A nanobody against a DUF493 family protein

The target is a DUF493 family protein from a Bdellovibrionales bacterium.

Target sequence: MTKSRYTGDHSKFKSVLEAEYTWPADYMFKFIVPKDSVPKVEAMFPHHPISFRNSRNGNYISATITIRADSADLIIAIYEKASHIKGLIAL

Starting nanobody, numbered sequentially along the chain: QVQLVESGGGLVQSGDSLRLSCTASGRISDLVAMGWYRQAPGKRRELVADIQALGFISYADSVKGRFTISRDNTKDTVYLQMNSLKPEDTAVYYCNAKAGLDVTEYWGKGTQVTVSS

The two are predicted to dock like this:
Amino acid sequence: MTKSRYTGDHSKFKSVLEAEYTWPADYMFKFIVPKDSVPKVEAMFPHHPISFRNSRNGNYISATITIRADSADLIIAIYEKASHIKGLIAL
Amino acid sequence: QVQLVESGGGLVQSGDSLRLSCTASGRISDLVAMGWYRQAPGKRRELVADIQALGFISYADSVKGRFTISRDNTKDTVYLQMNSLKPEDTAVYYCNAKAGLDVTEYWGKGTQVTVSS
Repeated sequence: MTKSRYTGDHSKFKSVLEAEYTWPADYMFKFIVPKDSVPKVEAMFPHHPISFRNSRNGNYISATITIRADSADLIIAIYEKASHIKGLIAL
Repeated sequence: QVQLVESGGGLVQSGDSLRLSCTASGRISDLVAMGWYRQAPGKRRELVADIQALGFISYADSVKGRFTISRDNTKDTVYLQMNSLKPEDTAVYYCNAKAGLDVTEYWGKGTQVTVSS
């Protein structure tokens, strides 16, 4: 299975998170996905409400999810899972 | 109006390297991703590499380990370092930028890369 590739070295991103947050903290994920990828986003967050907003052109949907995170490692793990969704953009 | 301007294409031999660059002529508000796509004759345009606003990078499987995308933190400029070029990398390479929650797309005119055996 080909892995989605983003930086691969999470240490810089983790340092930014540790500088900005004191854990536990509320962290807001915002993703933009192709319309047909909505079920994959829903599967990632079965116990959290997801706010969806349609794009004006109709091909993309933004999804907003807030979670109470105990660590930067949790946030990074979620971004890693999200990276396997084709066409997903993390904001 | 924002224009994307590519440079760095050319004719090279197999095994050579090229570095593509792409700069936006104006400021793109709410930039969410920049990257490179390519299209060979008779084939569909395909993603080569992109870099998202948070710094996350994706590569096509066919270029992993050979190509490196990077971004200039001070401007809307993206680079593609292409090492160990192969004849199958021959294509027009297009710069792409995506902006806003509606994913407004900007495309460059393309730069030809030709790799001879």

All structures and binding effects here come from computation rather than measurement.

We begin with A33L/I57Q. Binder Ala33, in CDR1, has no steady contact, while Ile57, in CDR2, grazes target Arg5, Tyr6 and Thr7. The A33L/I57Q mutant should bind more avidly than the start, and it becomes the parent sequence. Leu33 reaches target Ile89, plausibly adding hydrophobic contact, while Gln57 stays peripheral. The pose also shifts: binder Asp102 gains hydrogen bonds to target Ser55 and the Asn57 backbone, and binder Gln52 loses one to target Leu88. Neither swap can take sole credit.

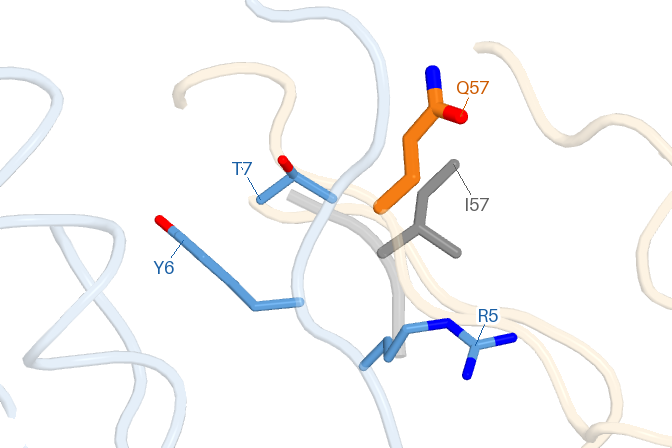
I57Q beside target Arg5, Tyr6 and Thr7, with the old side chain gray, the new one orange and target residues blue. In every panel, a dashed line is a polar contact in that particular model; the text goes by what most predictions agree on, which may be fewer bonds.

Next is D50E/D102H. Binder Asp50, in CDR2, makes no lasting contact, but Asp102, in CDR3, hydrogen-bonds to target Ser55 and the backbone of Arg56 and Asn57. With D50E/D102H in place, predicted binding falls steeply. Glu50 remains uninvolved, and His102 stays against the loop but loses the Ser55 bond. A neutral ring probably cannot replace a compact carboxylate there.

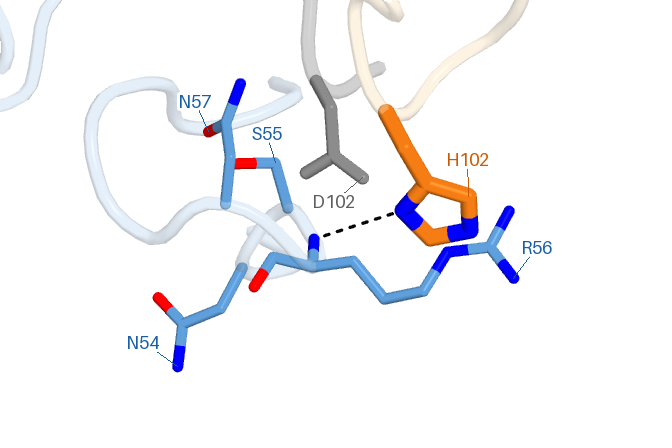
D102H with target Ser55, Arg56 and Asn57.

In F56Y/G100Y, binder Phe56, in CDR2, starts out against target Phe13, Tyr79 and Ala90, and Gly100, in CDR3, skims target Ile32. Once both tyrosines are in the sequence, affinity is expected to be much lower. No reliable pose emerges. A hydroxyl may be unwelcome in that hydrophobic patch, or CDR3 may need glycine's flexibility.

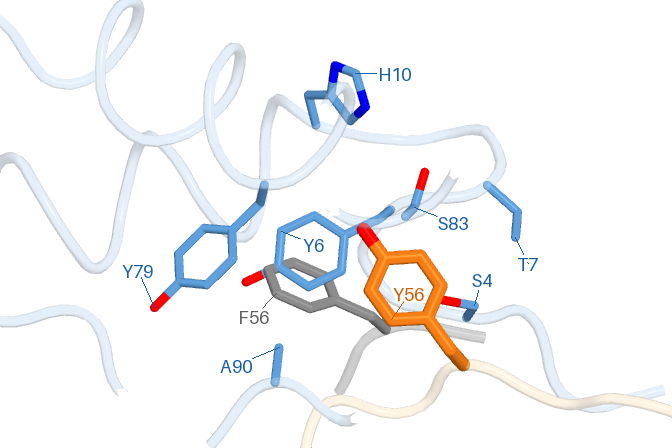
F56Y among target Tyr6, His10, Tyr79 and Ala90.

V32A/S58N changes CDR1's Val32, which rests on target Ile89 and Leu91, and CDR2's Ser58, at the edge of target Arg5 and Tyr6. Introduce this pair and what you get is a large decline in modelled binding. The placement becomes uncertain, perhaps because alanine is too short to cover the target's hydrophobic C-terminus, though Asn58 could also contribute.

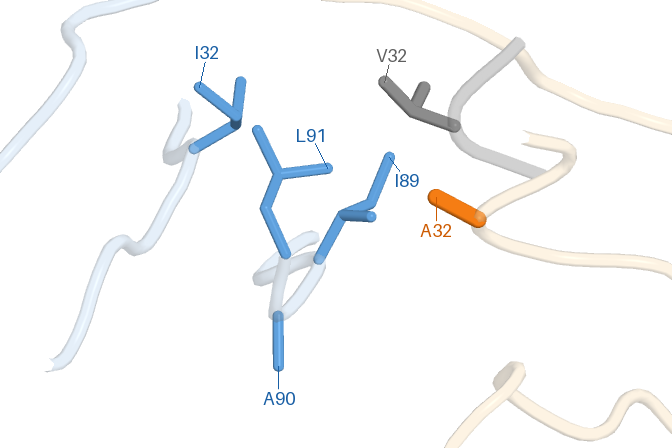
V32A near target Ile32, Ile89 and Leu91.

Q52T/S58T alters the same serine along with CDR2's Gln52, which lies against target Ile89 and hydrogen-bonds to the Ala90 backbone. The prediction: binding improves over the parent sequence, and both swaps carry forward. Thr52 gives up the hydrogen bond, and both threonines touch the target only lightly, so the contacts do not explain the gain.

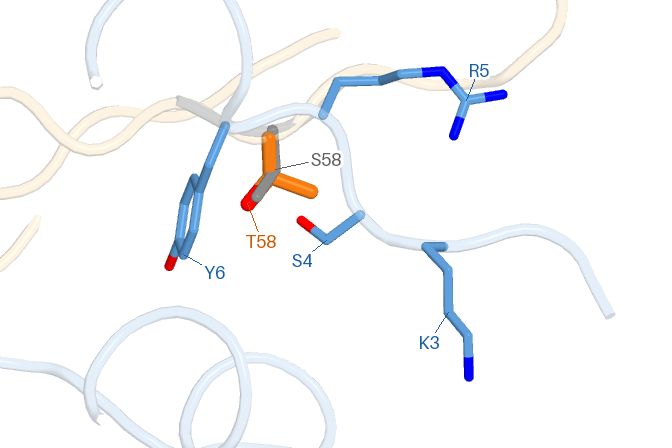
S58T alongside target Ser4, Arg5 and Tyr6.

Q57I/D102G replaces binder Gln57, which brushes target Ser4 to Tyr6, and Asp102, with its bonds to the Ser55 loop. This mutant should bind far less avidly than the parent sequence. It finds no dependable pose. Isoleucine was compatible with docking in the starting design, so I suspect the loss of the aspartate side chain.

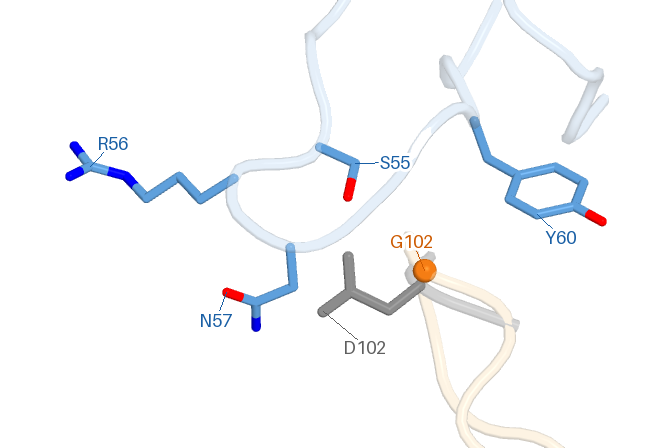
D102G facing target Ser55, Arg56, Asn57 and Tyr60.

G55A/F56H changes neighbors in CDR2: Gly55 has no stable contact, and Phe56 now meets target Tyr6, Phe13, Tyr79 and Ala90. With G55A/F56H in place, computed binding drops sharply. His56 keeps the tyrosines but loses Phe13 and Ala90, and binder Leu54 also leaves Ala90. Histidine is probably too polar, although Ala55, still out of contact, could strain the turn.

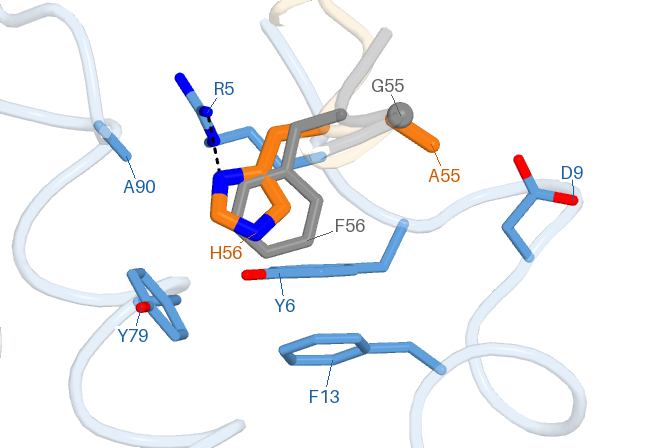
G55A/F56H with target Tyr6, Phe13, Tyr79 and Ala90.

G100S/D102S puts serines in CDR3, where Gly100 skims target Ile32 and Asp102 holds the Ser55 loop. Once they are in, predicted affinity is far lower. The docking is unresolved. Serine can hydrogen-bond but lacks aspartate's reach and charge, and losing the glycine may compound that.

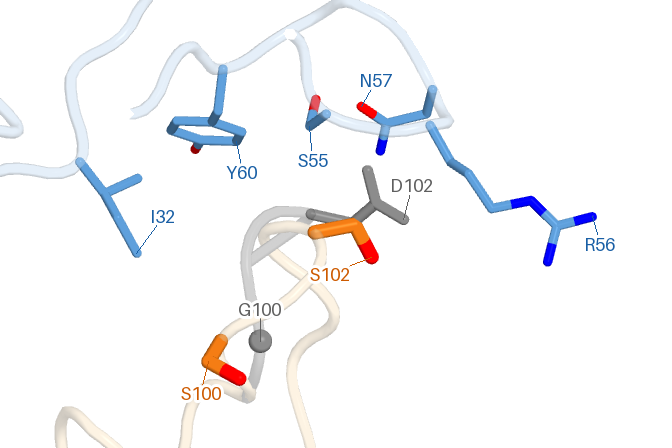
G100S/D102S overlaid on the parent's pose, near target Ile32, Ser55, Arg56 and Asn57.

L33M/F56L exchanges hydrophobic residues: binder Leu33 sits on target Ile89, and Phe56 among Tyr6, Phe13, Tyr79 and Ala90. Introduce these swaps and you get an improvement in predicted binding, making this the parent sequence. Met33 keeps Ile89, Leu56 keeps the aromatic partners but releases Ala90, and binder Gln57 settles against target Gly8. Position 56 evidently needs no ring. A smaller nonpolar group may let CDR2 seat better, though methionine could be responsible too.

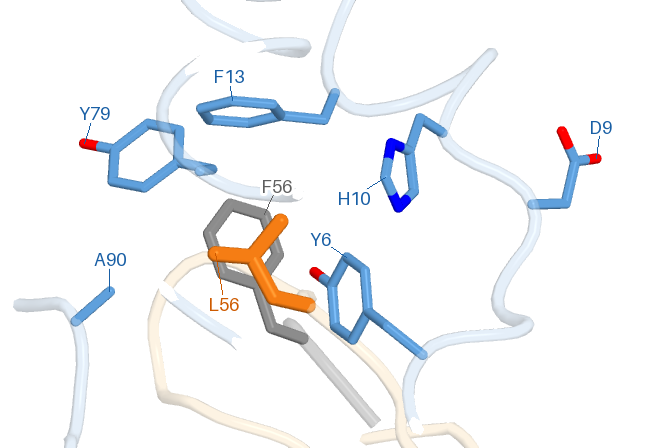
F56L among target Tyr6, Phe13, Tyr79 and Ala90.

In Y59W/D102N, the outgoing residues are CDR2's Tyr59, grazing target Arg5, Thr7 and Gly8, and the loop-binding Asp102. The computed result: binding deteriorates badly versus the parent sequence. Trp59 remains marginal, while Asn102 keeps the Ser55 bond but loses Arg56 and Asn57. Asparagine trades an acceptor oxygen for a donor and drops the charge, which likely suits backbone NH groups poorly.

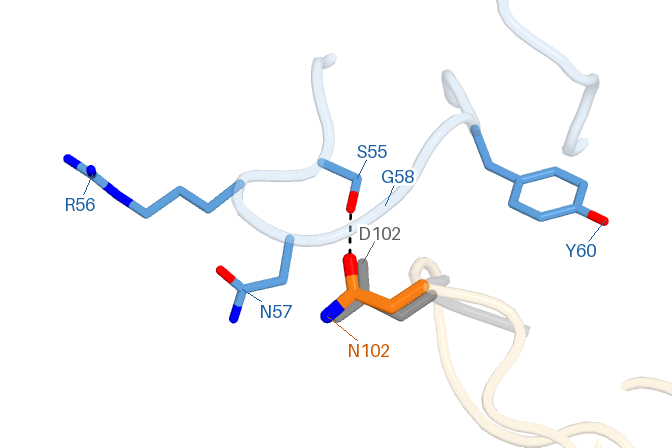
D102N against target Ser55, Arg56 and Asn57.

D50Y/T58E replaces binder Asp50, which has no steady partner, and Thr58, now resting on target Arg5. The mutant should bind much less avidly than the parent sequence. No trustworthy pose is found, despite the apparent appeal of glutamate near arginine. Either larger side chain might crowd the interface.

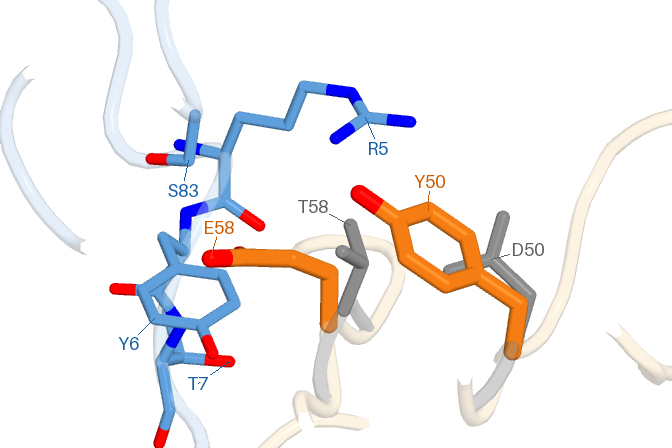
D50Y/T58E overlaid on the parent's pose, with target Arg5, Tyr6 and Thr7.

T58W/K98Y changes that Arg5 contact again, together with CDR3's Lys98, which just reaches target Ile89. With both in place, modelled binding falls a long way. The nanobody has no well-defined position, and the added aromatic bulk is a possible cause at either site.

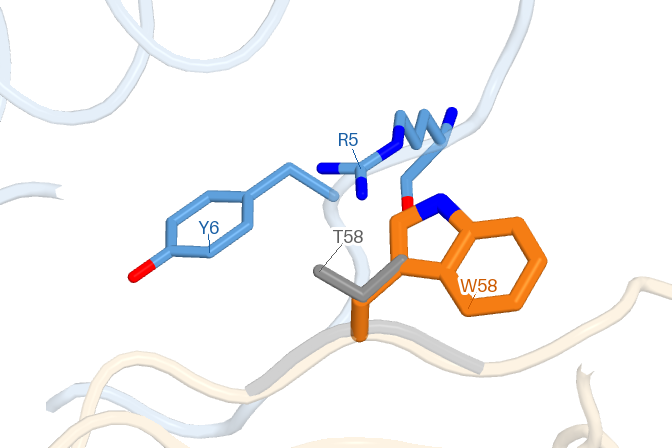
T58W overlaid on the parent's pose, beside target Arg5 and Tyr6.

T58W/G100Q pairs the same replacement of Thr58, next to target Arg5, with a swap of Gly100, near target Ile32. Once these are in the sequence, expected affinity is much lower. Again the pose is uncertain. Tryptophan is the common factor, but every replacement of Gly100 has also accompanied a loss, so both are suspect.

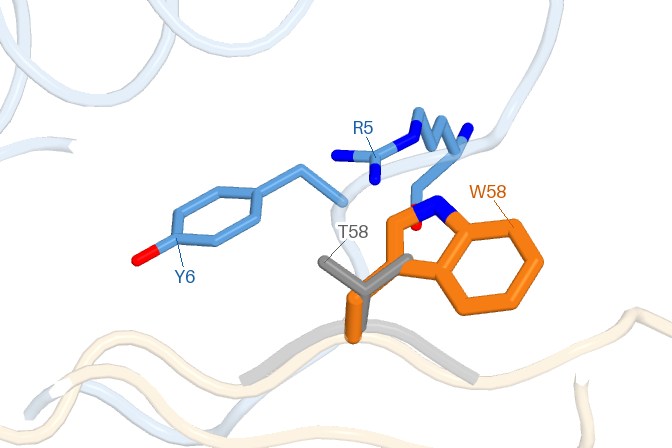
T58W on the parent's pose, with target Arg5 and Tyr6.

L56T/T58Q takes binder Leu56 from target Tyr6, Phe13 and Tyr79, and Thr58 from Arg5. Introduce the pair and predicted binding declines heavily. The model cannot place the binder with confidence. Threonine is probably too short and polar for the aromatic cluster, and glutamine may be too long at 58.

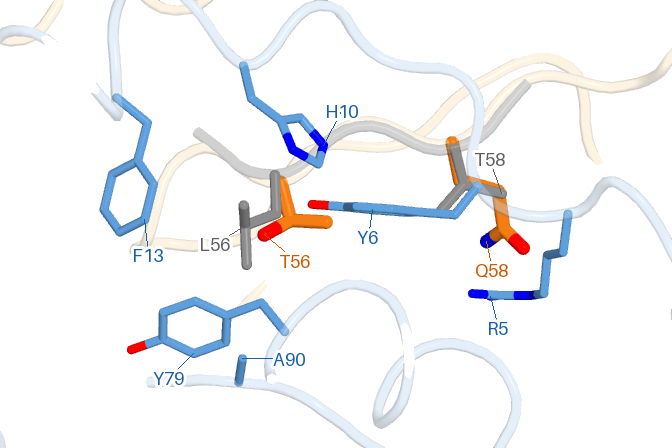
L56T/T58Q overlaid on the parent's pose, near target Arg5, Tyr6, Phe13 and Tyr79.

T52N/L54F concerns CDR2's Thr52, glancing off target Ala90, and Leu54, nestled against Tyr79, Ala90 and Leu91. The prediction: binding deteriorates versus the parent sequence. Yet Asn52 hydrogen-bonds to the Ala90 backbone, Phe54 adds target Phe13, and binder Gln57 and Tyr59 form backbone bonds with target Gly8 and Tyr6. These richer contacts do not account for the loss.

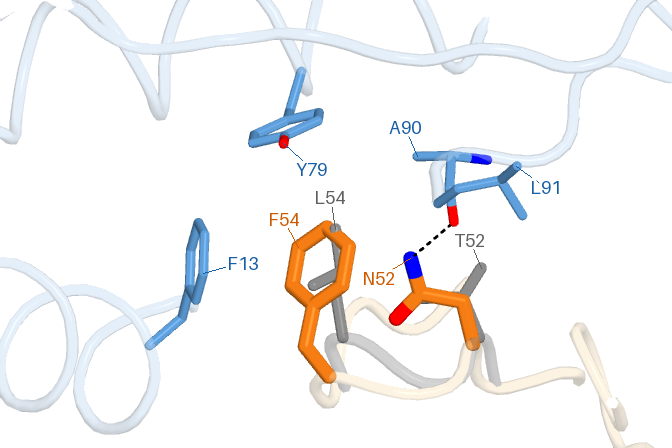
T52N/L54F with target Phe13, Tyr79, Ala90 and Leu91.

L54V/V103L changes that same leucine and CDR3's Val103, which leans on target Tyr60 and Ile89. This mutant should bind far less avidly than the parent sequence. Val54 retains only Leu91, and binder Val32 slips off Ile89. Leu103 keeps valine's partners and adds target Ile32, so the shortened side chain at 54 seems the likelier problem.

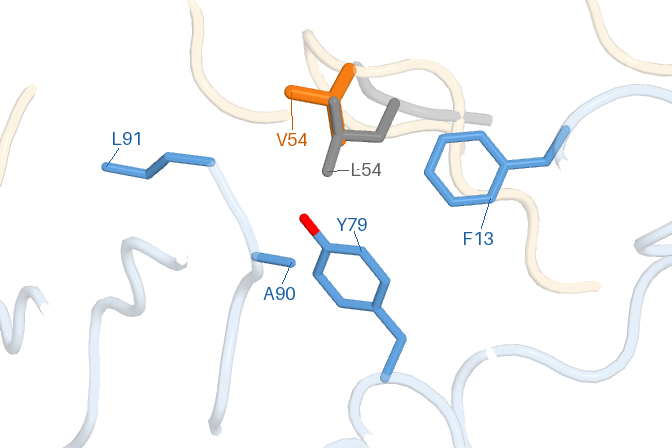
L54V near target Tyr79, Ala90 and Leu91.

L56Y/L101D replaces binder Leu56, in the target's aromatic cluster, and CDR3's Leu101, which covers target Ile32. With L56Y/L101D in place, computed binding falls drastically. No convincing pose remains. Both swaps bring polar groups to hydrophobic contacts, and a charge beside isoleucine could be especially costly.

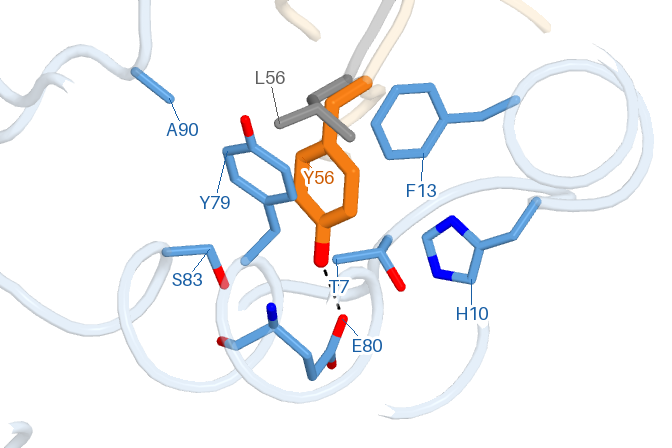
L56Y among target His10, Phe13, Tyr79 and Ala90.

Q57I/T58S restores the starting residues where binder Gln57 meets target Gly8 and Thr58 meets Arg5. Once they are back, affinity is predicted to be lower. Ile57 makes backbone hydrogen bonds with target Thr7 and Gly8, and Ser58 bonds to the Arg5 backbone. Threonine's packing may be worth more, but the contacts give no clear explanation.

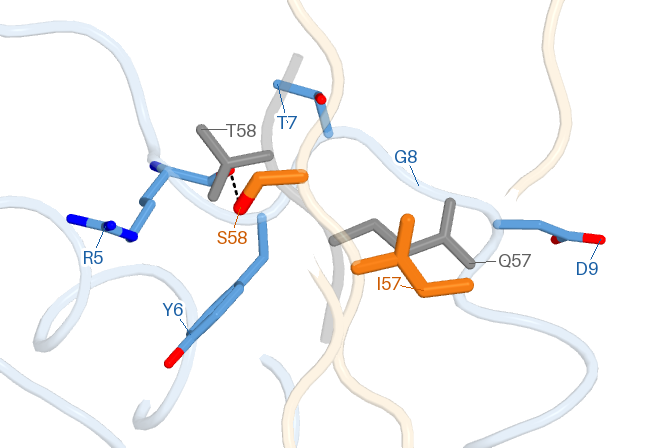
Q57I/T58S along target Arg5, Tyr6, Thr7 and Gly8.

L56W/K98I replaces binder Leu56, against target Tyr6, Phe13 and Tyr79, and Lys98, at the fringe of Ile89. Introduce these and you get a steep decline in modelled binding. The pose is undetermined. Tryptophan may overfill a site that accepts leucine and phenylalanine, though Lys98 may matter more than its faint contact suggests.

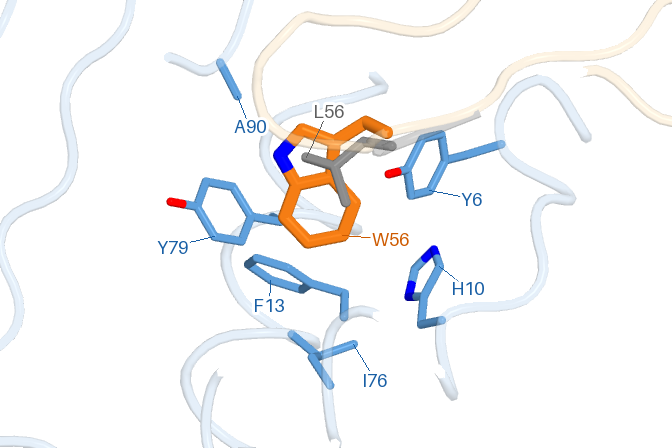
L56W overlaid on the parent's pose, among target Tyr6, Phe13 and Tyr79.

The best design overall is the one produced by L33M/F56L, carrying A33M/Q52T/F56L/I57Q/S58T relative to the start. It is predicted to bind far better than the starting nanobody, with a confidently modelled interface.

Final sequence: QVQLVESGGGLVQSGDSLRLSCTASGRISDLVMMGWYRQAPGKRRELVADITALGLQTYADSVKGRFTISRDNTKDTVYLQMNSLKPEDTAVYYCNAKAGLDVTEYWGKGTQVTVSS

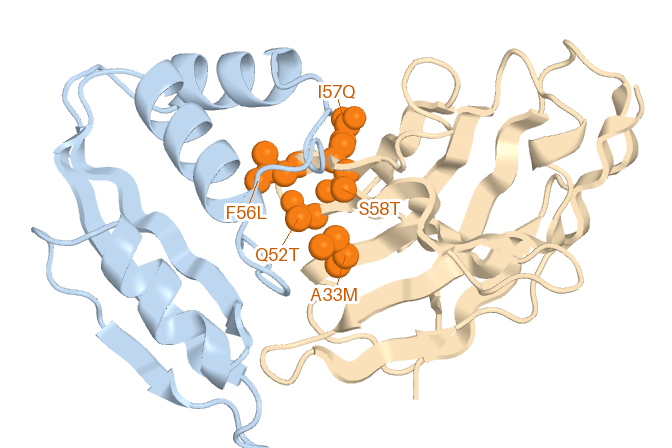
The final complex, with the target pale blue, the binder pale orange and side chains differing from the start as orange spheres.

The predictions favor medium-sized hydrophobic side chains across most of this surface. Binder Val32 and Met33 cover target Ile89, Leu54 meets Tyr79, Ala90 and Leu91, and Leu56 sits among Tyr6, Phe13 and Tyr79. In CDR3, Leu101 covers target Ile32, and Val103 meets Tyr60 and Ile89. The main polar anchor is binder Asp102 on the target's Ser55 to Asn57 loop, where every design that replaces it fares much worse. Along the target's N-terminal loop, the models favor binder Gln57 with a compact Thr58.

Because the swaps come in pairs, the cautions are inferences. Avoid polar or oversized residues at binder position 56, shorter ones at 32 and 54, anything larger than threonine at 58, charge at 101, and replacing Gly100. Extra hydrogen bonds alone do not ensure better predicted binding to this target.